# Substitutions in a minibinder against a Bilophila wadsworthia muramidase

The surface covered by the binder combines helices and loops of the pesticin C-terminus-like muramidase from Bilophila wadsworthia, and presents both hydrophobic and polar side chains. The binder is a 63-residue minibinder with three helices. All structures, and all gains, losses or neutral effects, are computational estimates rather than measurements.

Target sequence: MAIAMEFIRNFLKKWETRQLIGYIPCEKRNYRGAPGEGFEPIGQSGVTIATGLDLGQQTRGSLIRYGIVGTLFEKLSPYLEKTRYRAIDALRERTLAVTDEECTLIDDLVHADYVRQA

Starting binder: MTIEEIKARLREIADNADGYLDEEISEEVISLAREMLDQLLNTGNKARIDDAEEFVELLEANQ

Computed backbone of the complex, before any changes:
Amino acid sequence: MAIAMEFIRNFLKKWETRQLIGYIPCEKRNYRGAPGEGFEPIGQSGVTIATGLDLGQQTRGSLIRYGIVGTLFEKLSPYLEKTRYRAIDALRERTLAVTDEECTLIDDLVHADYVRQA
Amino acid sequence: MTIEEIKARLREIADNADGYLDEEISEEVISLAREMLDQLLNTGNKARIDDAEEFVELLEANQ
Repeated sequence: MAIAMEFIRNFLKKWETRQLIGYIPCEKRNYRGAPGEGFEPIGQSGVTIATGLDLGQQTRGSLIRYGIVGTLFEKLSPYLEKTRYRAIDALRERTLAVTDEECTLIDDLVHADYVRQA
Repeated sequence: MTIEEIKARLREIADNADGYLDEEISEEVISLAREMLDQLLNTGNKARIDDAEEFVELLEANQ
């Protein structure tokens, strides 16, 4: 028998649901910007949005390369290059929310960039 | 590798292949999935652990 790639895609979909509210992967439960303490970020995680875009791993340059501009760029800017507790501080100060249309645009632009580099 | 790096590699594999994986890539996928599960066991995140265990079981059953 052979491994079908659908197995990988189904796993990633189950795990990486499309997100309109920014969150940080943390031990035990994810942080979405509510008041509270005790959140411990997993690894070098930053604020994640849409389909798995970790803004802590992004720069202004990478957003520009994707073609993310204007109001959406400004929405994402406060979280760029911020990981772990710096990301928690940024998300505690300002919750990140994108519209369904903005989320789709992010996913499309990031995917197009991936294809272009391949 | 970190869990995020493992996820990124799995997505890359899924995006660049069509249909069934060849033997070399299949071995890589199983290795990545098991490494991810081992790391998750240390976190106590039961939902993530359950998902990863199910994934590993599916992959190994179809190897």

Substitutions always refer to the binder, and each design is made from the best design so far.

## 1. D18S, M36L, R48N, A52Y

The complex with the D18S, M36L, R48N, A52Y variant is predicted to hold less tightly than the starting one. Two charges are removed and an aromatic ring enters helix 3. Neither binder has a reliable placement on the target, so contacts cannot explain the loss.

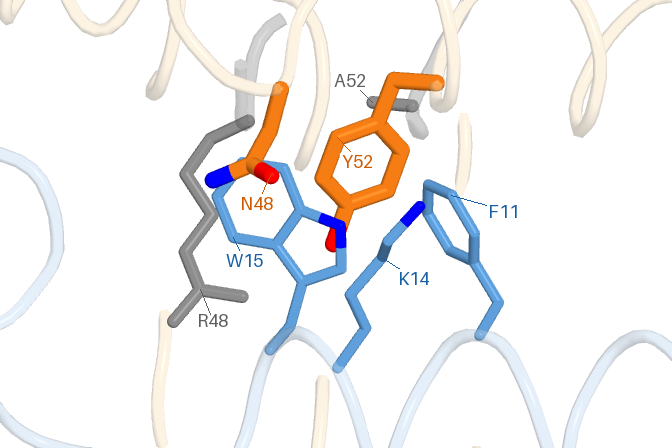
R48N and A52Y near target Phe11, Lys14 and Trp15, with old side chains gray, new ones orange and target residues blue. Throughout, dashed lines are the polar contacts of just the one model drawn; the text goes by what most predictions agree on, which may be fewer bonds.

## 2. A14E, N16D, L59M, N62S

The predicted outcome for A14E, N16D, L59M and N62S, relative to the start, is a loss. Helix 1 gains two acidic residues and helix 3 changes near its end. Placement remains uncertain, leaving the cause unknown.

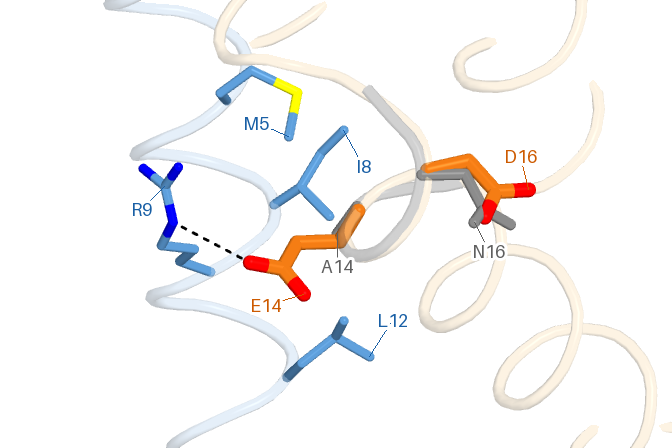
A14E and N16D near target Met5, Ile8, Arg9 and Leu12.

## 3. F55I

The modeled complex suggests that F55I tightens binding relative to the start. The binder now adopts a well-defined position, with Ile55 of helix 3 against target Phe7 and Phe11. A smaller, branched hydrophobic side chain may settle more easily against these rings in this sequence. F55I is carried forward.

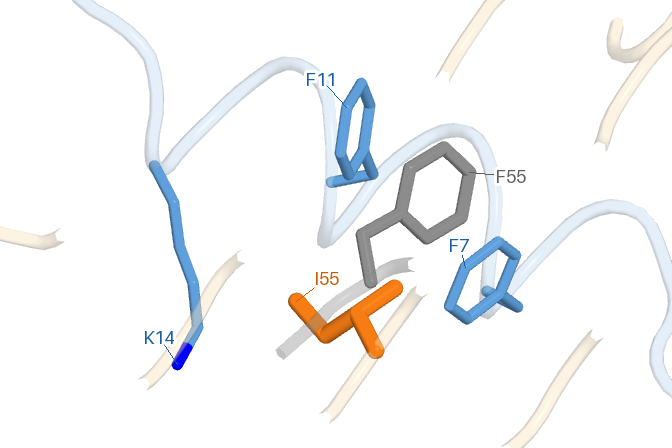
F55I near target Phe7, Phe11 and Lys14.

## 4. L10F

In predicted binding, the L10F variant is severely impaired relative to the F55I design. Leu10 in helix 1 rests against target Phe11 and Leu12, whereas the variant has no clear docking position. Phenylalanine is also hydrophobic, so its bulk or shape is the likelier problem.

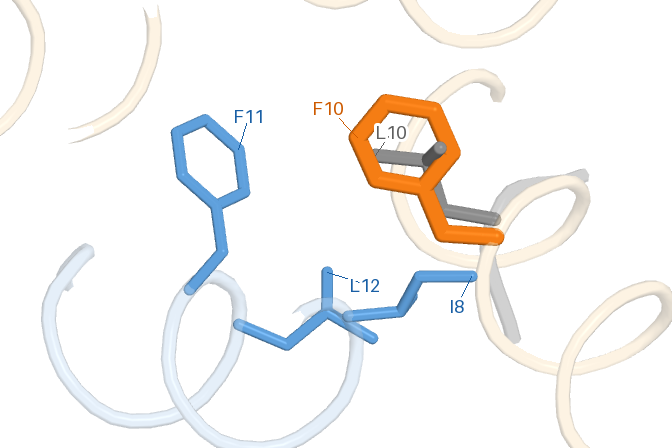
L10F near target Ile8, Phe11 and Leu12.

## 5. I3L, G19K, G44P, L59I

Should I3L, G19K, G44P and L59I be made, target recognition is expected to deteriorate sharply. Beforehand, Ile3 meets target Thr51, Leu59 meets target Ile3 and Phe7, and both loop glycines graze the target. The defined arrangement disappears. Replacing glycines may strain the loops, but no substitution is isolated.

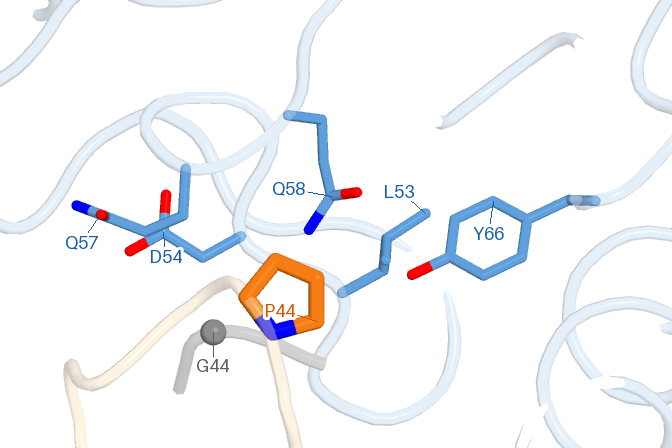
G44P near target Leu53, Asp54, Gln57 and Gln58.

## 6. L21M, N42S, I55A, L59F

The complex with the L21M, N42S, I55A, L59F variant is predicted to be much weaker than the best so far, and its geometry is uncertain. Alanine would cover less of target Phe7 and Phe11 than Ile55 does. However, the contacts of Asn42 with target Tyr114 and Leu59 with target Ile3 and Phe7 are also at stake.

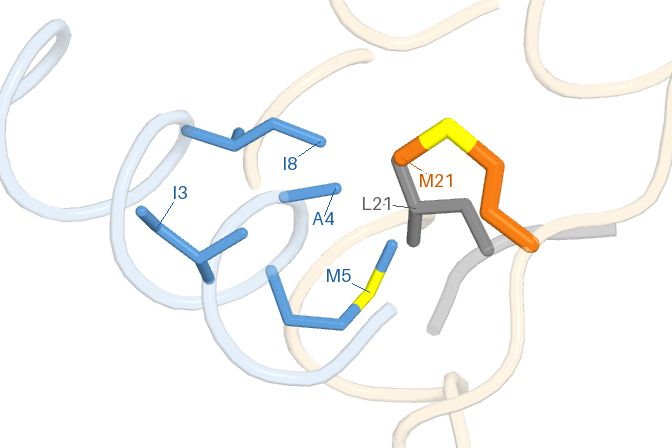
L21M near target Ile3, Ala4, Met5 and Ile8.

## 7. A47E

The computed outcome for A47E, against the best design so far, is a large loss. Ala47 in helix 3 sits against target Pro25 and Ile42, and the variant finds no dependable position. With its present neighbors, a longer, charged side chain may be hard to accommodate there.

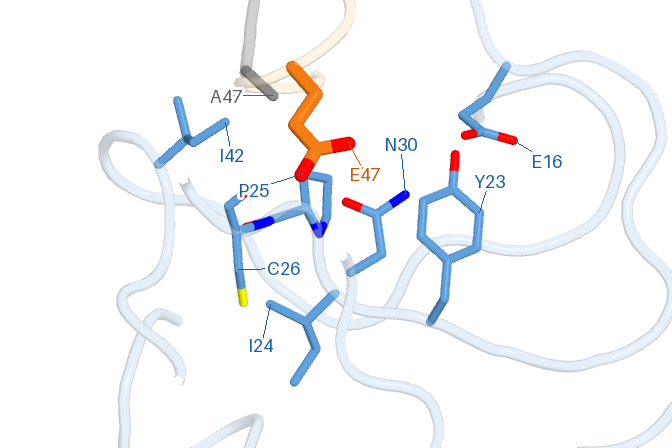
A47E near target Pro25, Asn30 and Ile42.

## 8. I25T

Modeling suggests that I25T greatly loosens binding and leaves the placement unresolved. Ile25 in helix 2 has no persistent target contact, so the interface does not explain this. A smaller, more polar residue might disturb the binder's own fold.

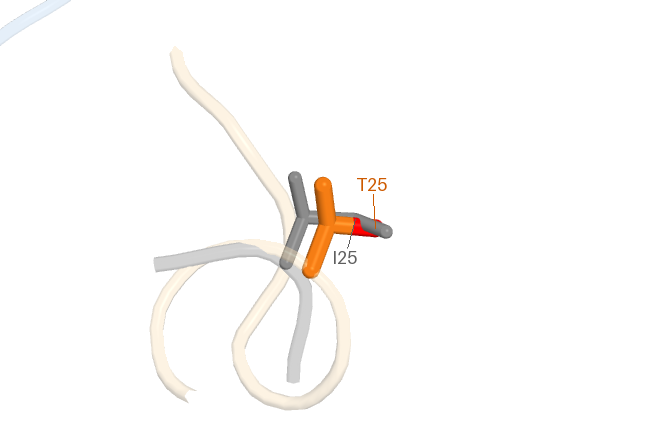
I25T, with no target residue close enough to be drawn.

## 9. E4Q, D15K, N42S, I49E

In predicted binding, the E4Q, D15K, N42S, I49E variant is impaired. Asp15 in helix 1 forms a salt bridge with target Arg9, which lysine would replace with like charges. Asn42 lies against target Tyr114, while Glu4 and Ile49 make only glancing contact. The variant docks ambiguously, and the charge reversal is a plausible but unproven cause.

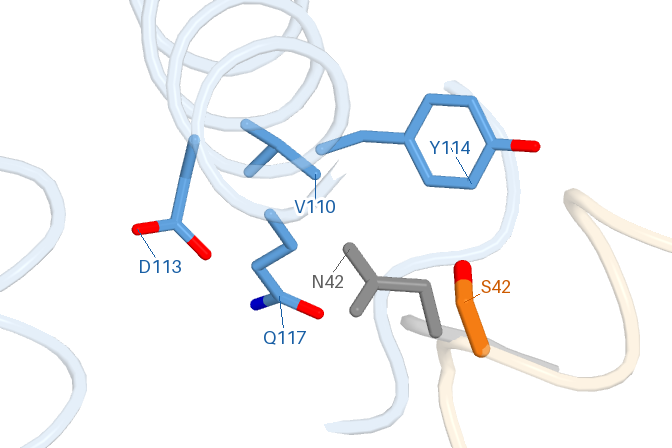
N42S near target Val110, Asp113, Tyr114 and Gln117.

## 10. K7R, Y20K, E35G, N42L

With K7R, Y20K, E35G and N42L, recognition is expected to decline steeply. Lys7 lies along target Leu12 and hydrogen-bonds to target Thr17, Tyr20 covers target Ala2, and Asn42 adjoins target Tyr114. No clear arrangement survives. Glycine could also destabilize helix 2, but these effects cannot be separated.

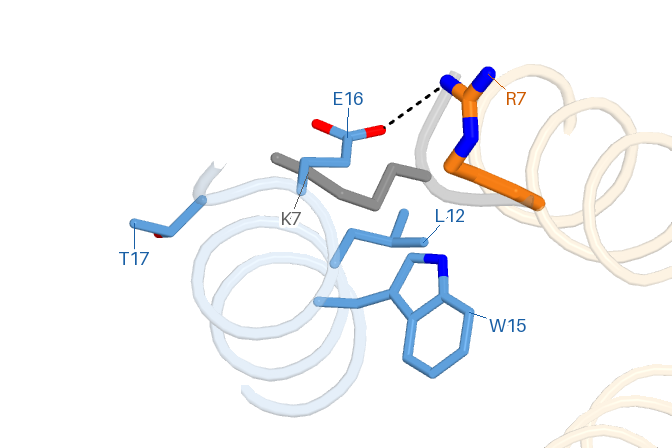
K7R near target Leu12, Trp15, Glu16 and Thr17.

## 11. A47V

The complex with the A47V variant is predicted to be far weaker than the best so far, with no settled geometry. Valine keeps the nonpolar character of Ala47 beside target Pro25 and Ile42. Its branching may fit poorly here, and it favors helices less.

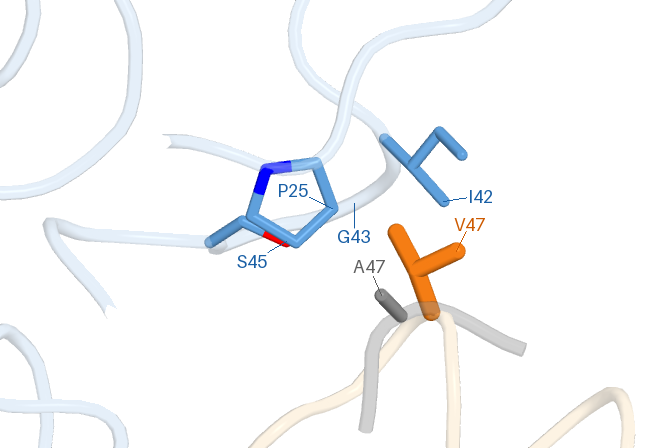
A47V near target Pro25, Ile42, Gly43 and Ser45.

## 12. I3S

The predicted outcome for I3S is a large loss. Ile3, at the start of helix 1, leans on target Thr51, and the variant cannot be placed reliably. Serine probably offers too little nonpolar surface to maintain that contact.

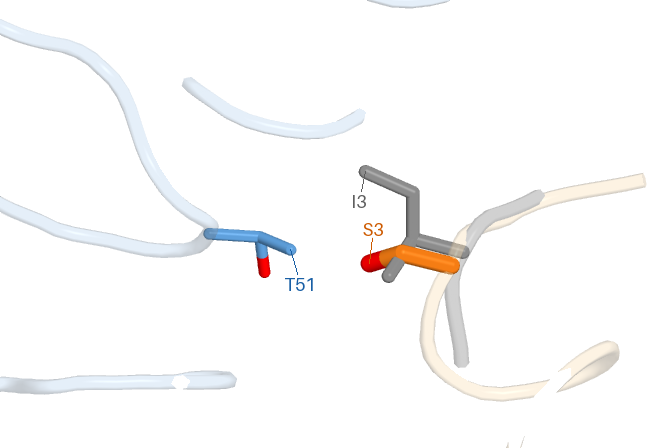
I3S near target Thr51.

## 13. T2N, Q39E, T43H, A47L

The model suggests that T2N, Q39E, T43H and A47L together loosen binding greatly. Thr2 touches target His111, and Gln39 hydrogen-bonds to it. Thr43, at the end of helix 2, contacts target Leu53 and forms hydrogen bonds with target Gly52, Asp54 and Gln58. The variant's position is undefined, and any of these changes, or enlarging Ala47, could be responsible.

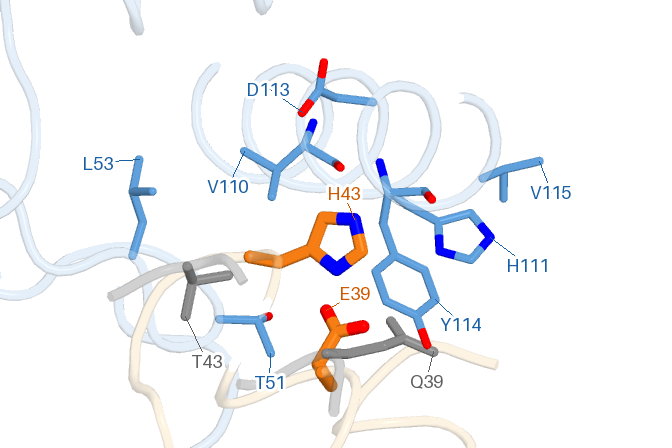
T43H and Q39E near target Leu53, Val110, His111 and Tyr114.

## 14. T43L, A47E, R48L, I55F

In predicted binding, the T43L, A47E, R48L, I55F variant is greatly improved over the F55I design. Leu43 gives up the hydrogen bonds to target Gly52 and Gln58, but keeps the backbone bond to Asp54 and nestles against Gly52, Leu53 and Val110. Glu47 retains contact with target Pro25, leaves Ile42 and hydrogen-bonds to Asn30. Leu48 touches target Thr17 as well as the Trp15 that Arg48 reached. The restored Phe55 meets target Ile8 and Phe11 instead of Phe7 and Phe11.

Elsewhere, binder Met1, Glu4 and Lys7 gain hydrogen bonds to target His111, Thr17 and the Trp15 backbone, respectively. Binder Leu10 and Ile13 lose their hydrophobic contacts.

A47E alone was strongly unfavorable, and reversing F55I undoes an earlier gain, so these positions appear to depend on context. The new leucines may allow a slightly different fit, although no single substitution can be credited. All four are carried forward.

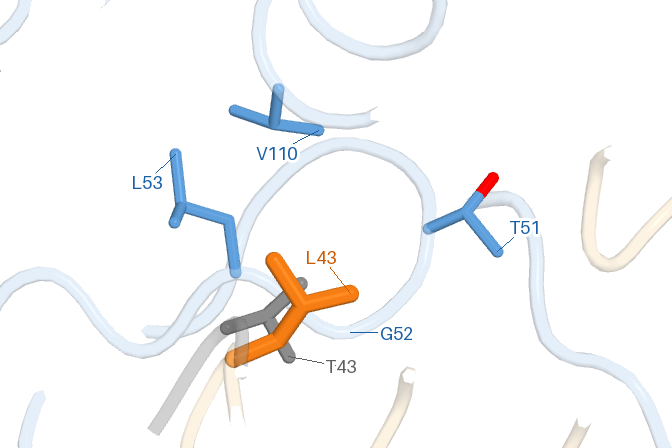
T43L near target Thr51, Gly52, Leu53 and Val110.

## 15. N62L

Should N62L be made in design 14, recognition is expected to worsen greatly. Asn62, at the end of helix 3, forms backbone hydrogen bonds with target Ala2 and Ile3, and the variant has no assured position. Leucine has the same backbone groups, so the effect may arise indirectly, through local conformation.

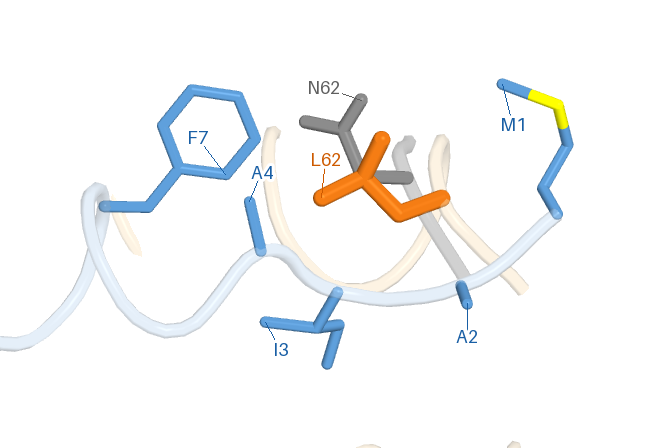
N62L near target Met1, Ala2, Ile3 and Phe7.

## 16. L48Q

The complex with the L48Q variant is predicted to be much weaker than the best so far, and is poorly defined. Leu48 in helix 3 lies against target Trp15 and Thr17. A polar amide probably suits the tryptophan ring less than leucine does, or even the long aliphatic stem of the earlier arginine.

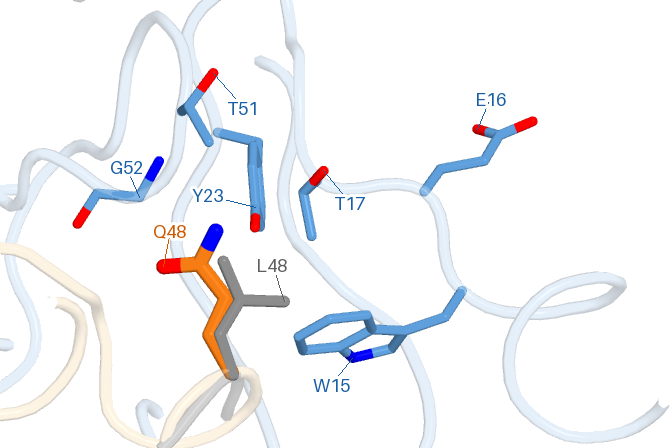
L48Q near target Trp15, Glu16 and Thr17.

## 17. T2Q

The computed outcome for T2Q is a large loss. Thr2, just before helix 1, rests on target His111, whereas the variant docks uncertainly. Threonine often caps a helix start, so glutamine may compromise both local structure and contact.

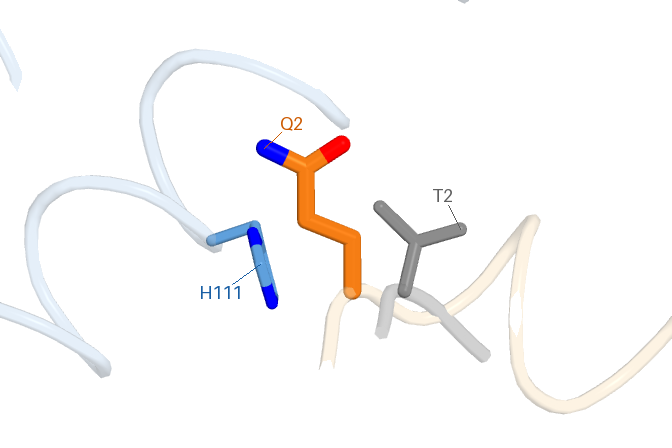
T2Q near target His111.

## 18. T2A, D15W, Q39I, L48V

Modeling suggests that T2A, D15W, Q39I and L48V greatly weaken binding. Tryptophan cannot form the salt bridge to target Arg9, and the other substitutions alter side chains facing target His111, Tyr114, Trp15 and Thr17. No dependable arrangement remains, and the individual contributions are unknown.

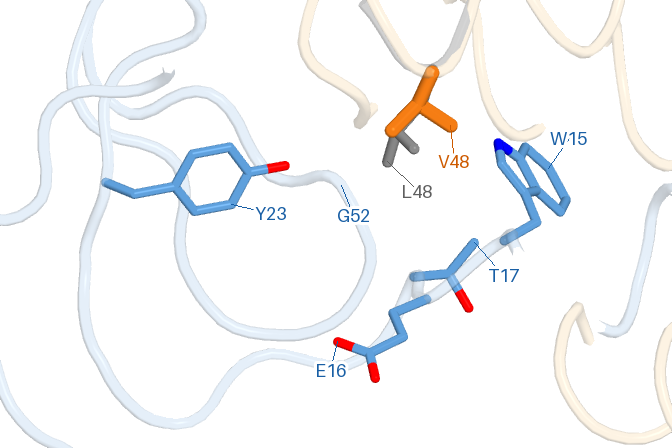
L48V near target Trp15, Thr17, Tyr23 and Gly52.

## The best design

Design 14 is the best overall, with a confidently modeled interface and far better predicted binding than the start. Its net substitutions are T43L, A47E and R48L.

Final binder: MTIEEIKARLREIADNADGYLDEEISEEVISLAREMLDQLLNLGNKELIDDAEEFVELLEANQ

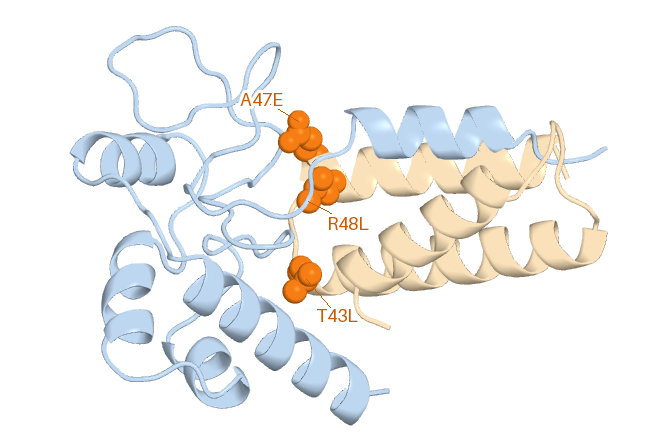
The final complex, with the target pale blue, the binder pale orange and side chains that differ from the start as orange spheres.

## What the target favors

The predictions favor hydrophobic coverage of the target's Phe7, Ile8, Phe11 and Trp15. Binder Leu48, Met36 and Leu40 gather around Trp15, while Phe55 and Leu58 cover the other three. Position 55 accepts isoleucine or phenylalanine, depending on context. Binder Leu43 adds nonpolar contact at target Leu53 and Val110, as Ile3 does at target Thr51.

Polar contacts complete the modeled interface. Binder Asp15 pairs with target Arg9, Glu4 and Lys7 with target Thr17, Glu47 with target Asn30, and Asp38 with target Tyr114. Backbone hydrogen bonds from binder Gly19, Leu21 and Asn62 hold the target's N-terminal segment.

The predictions argue against serine at binder position 3, phenylalanine at 10, threonine at 25, valine at 47, glutamine at 2 or 48, and leucine at 62, each in the background tested. Glu47 is favored only alongside the accompanying substitutions at 43, 48 and 55.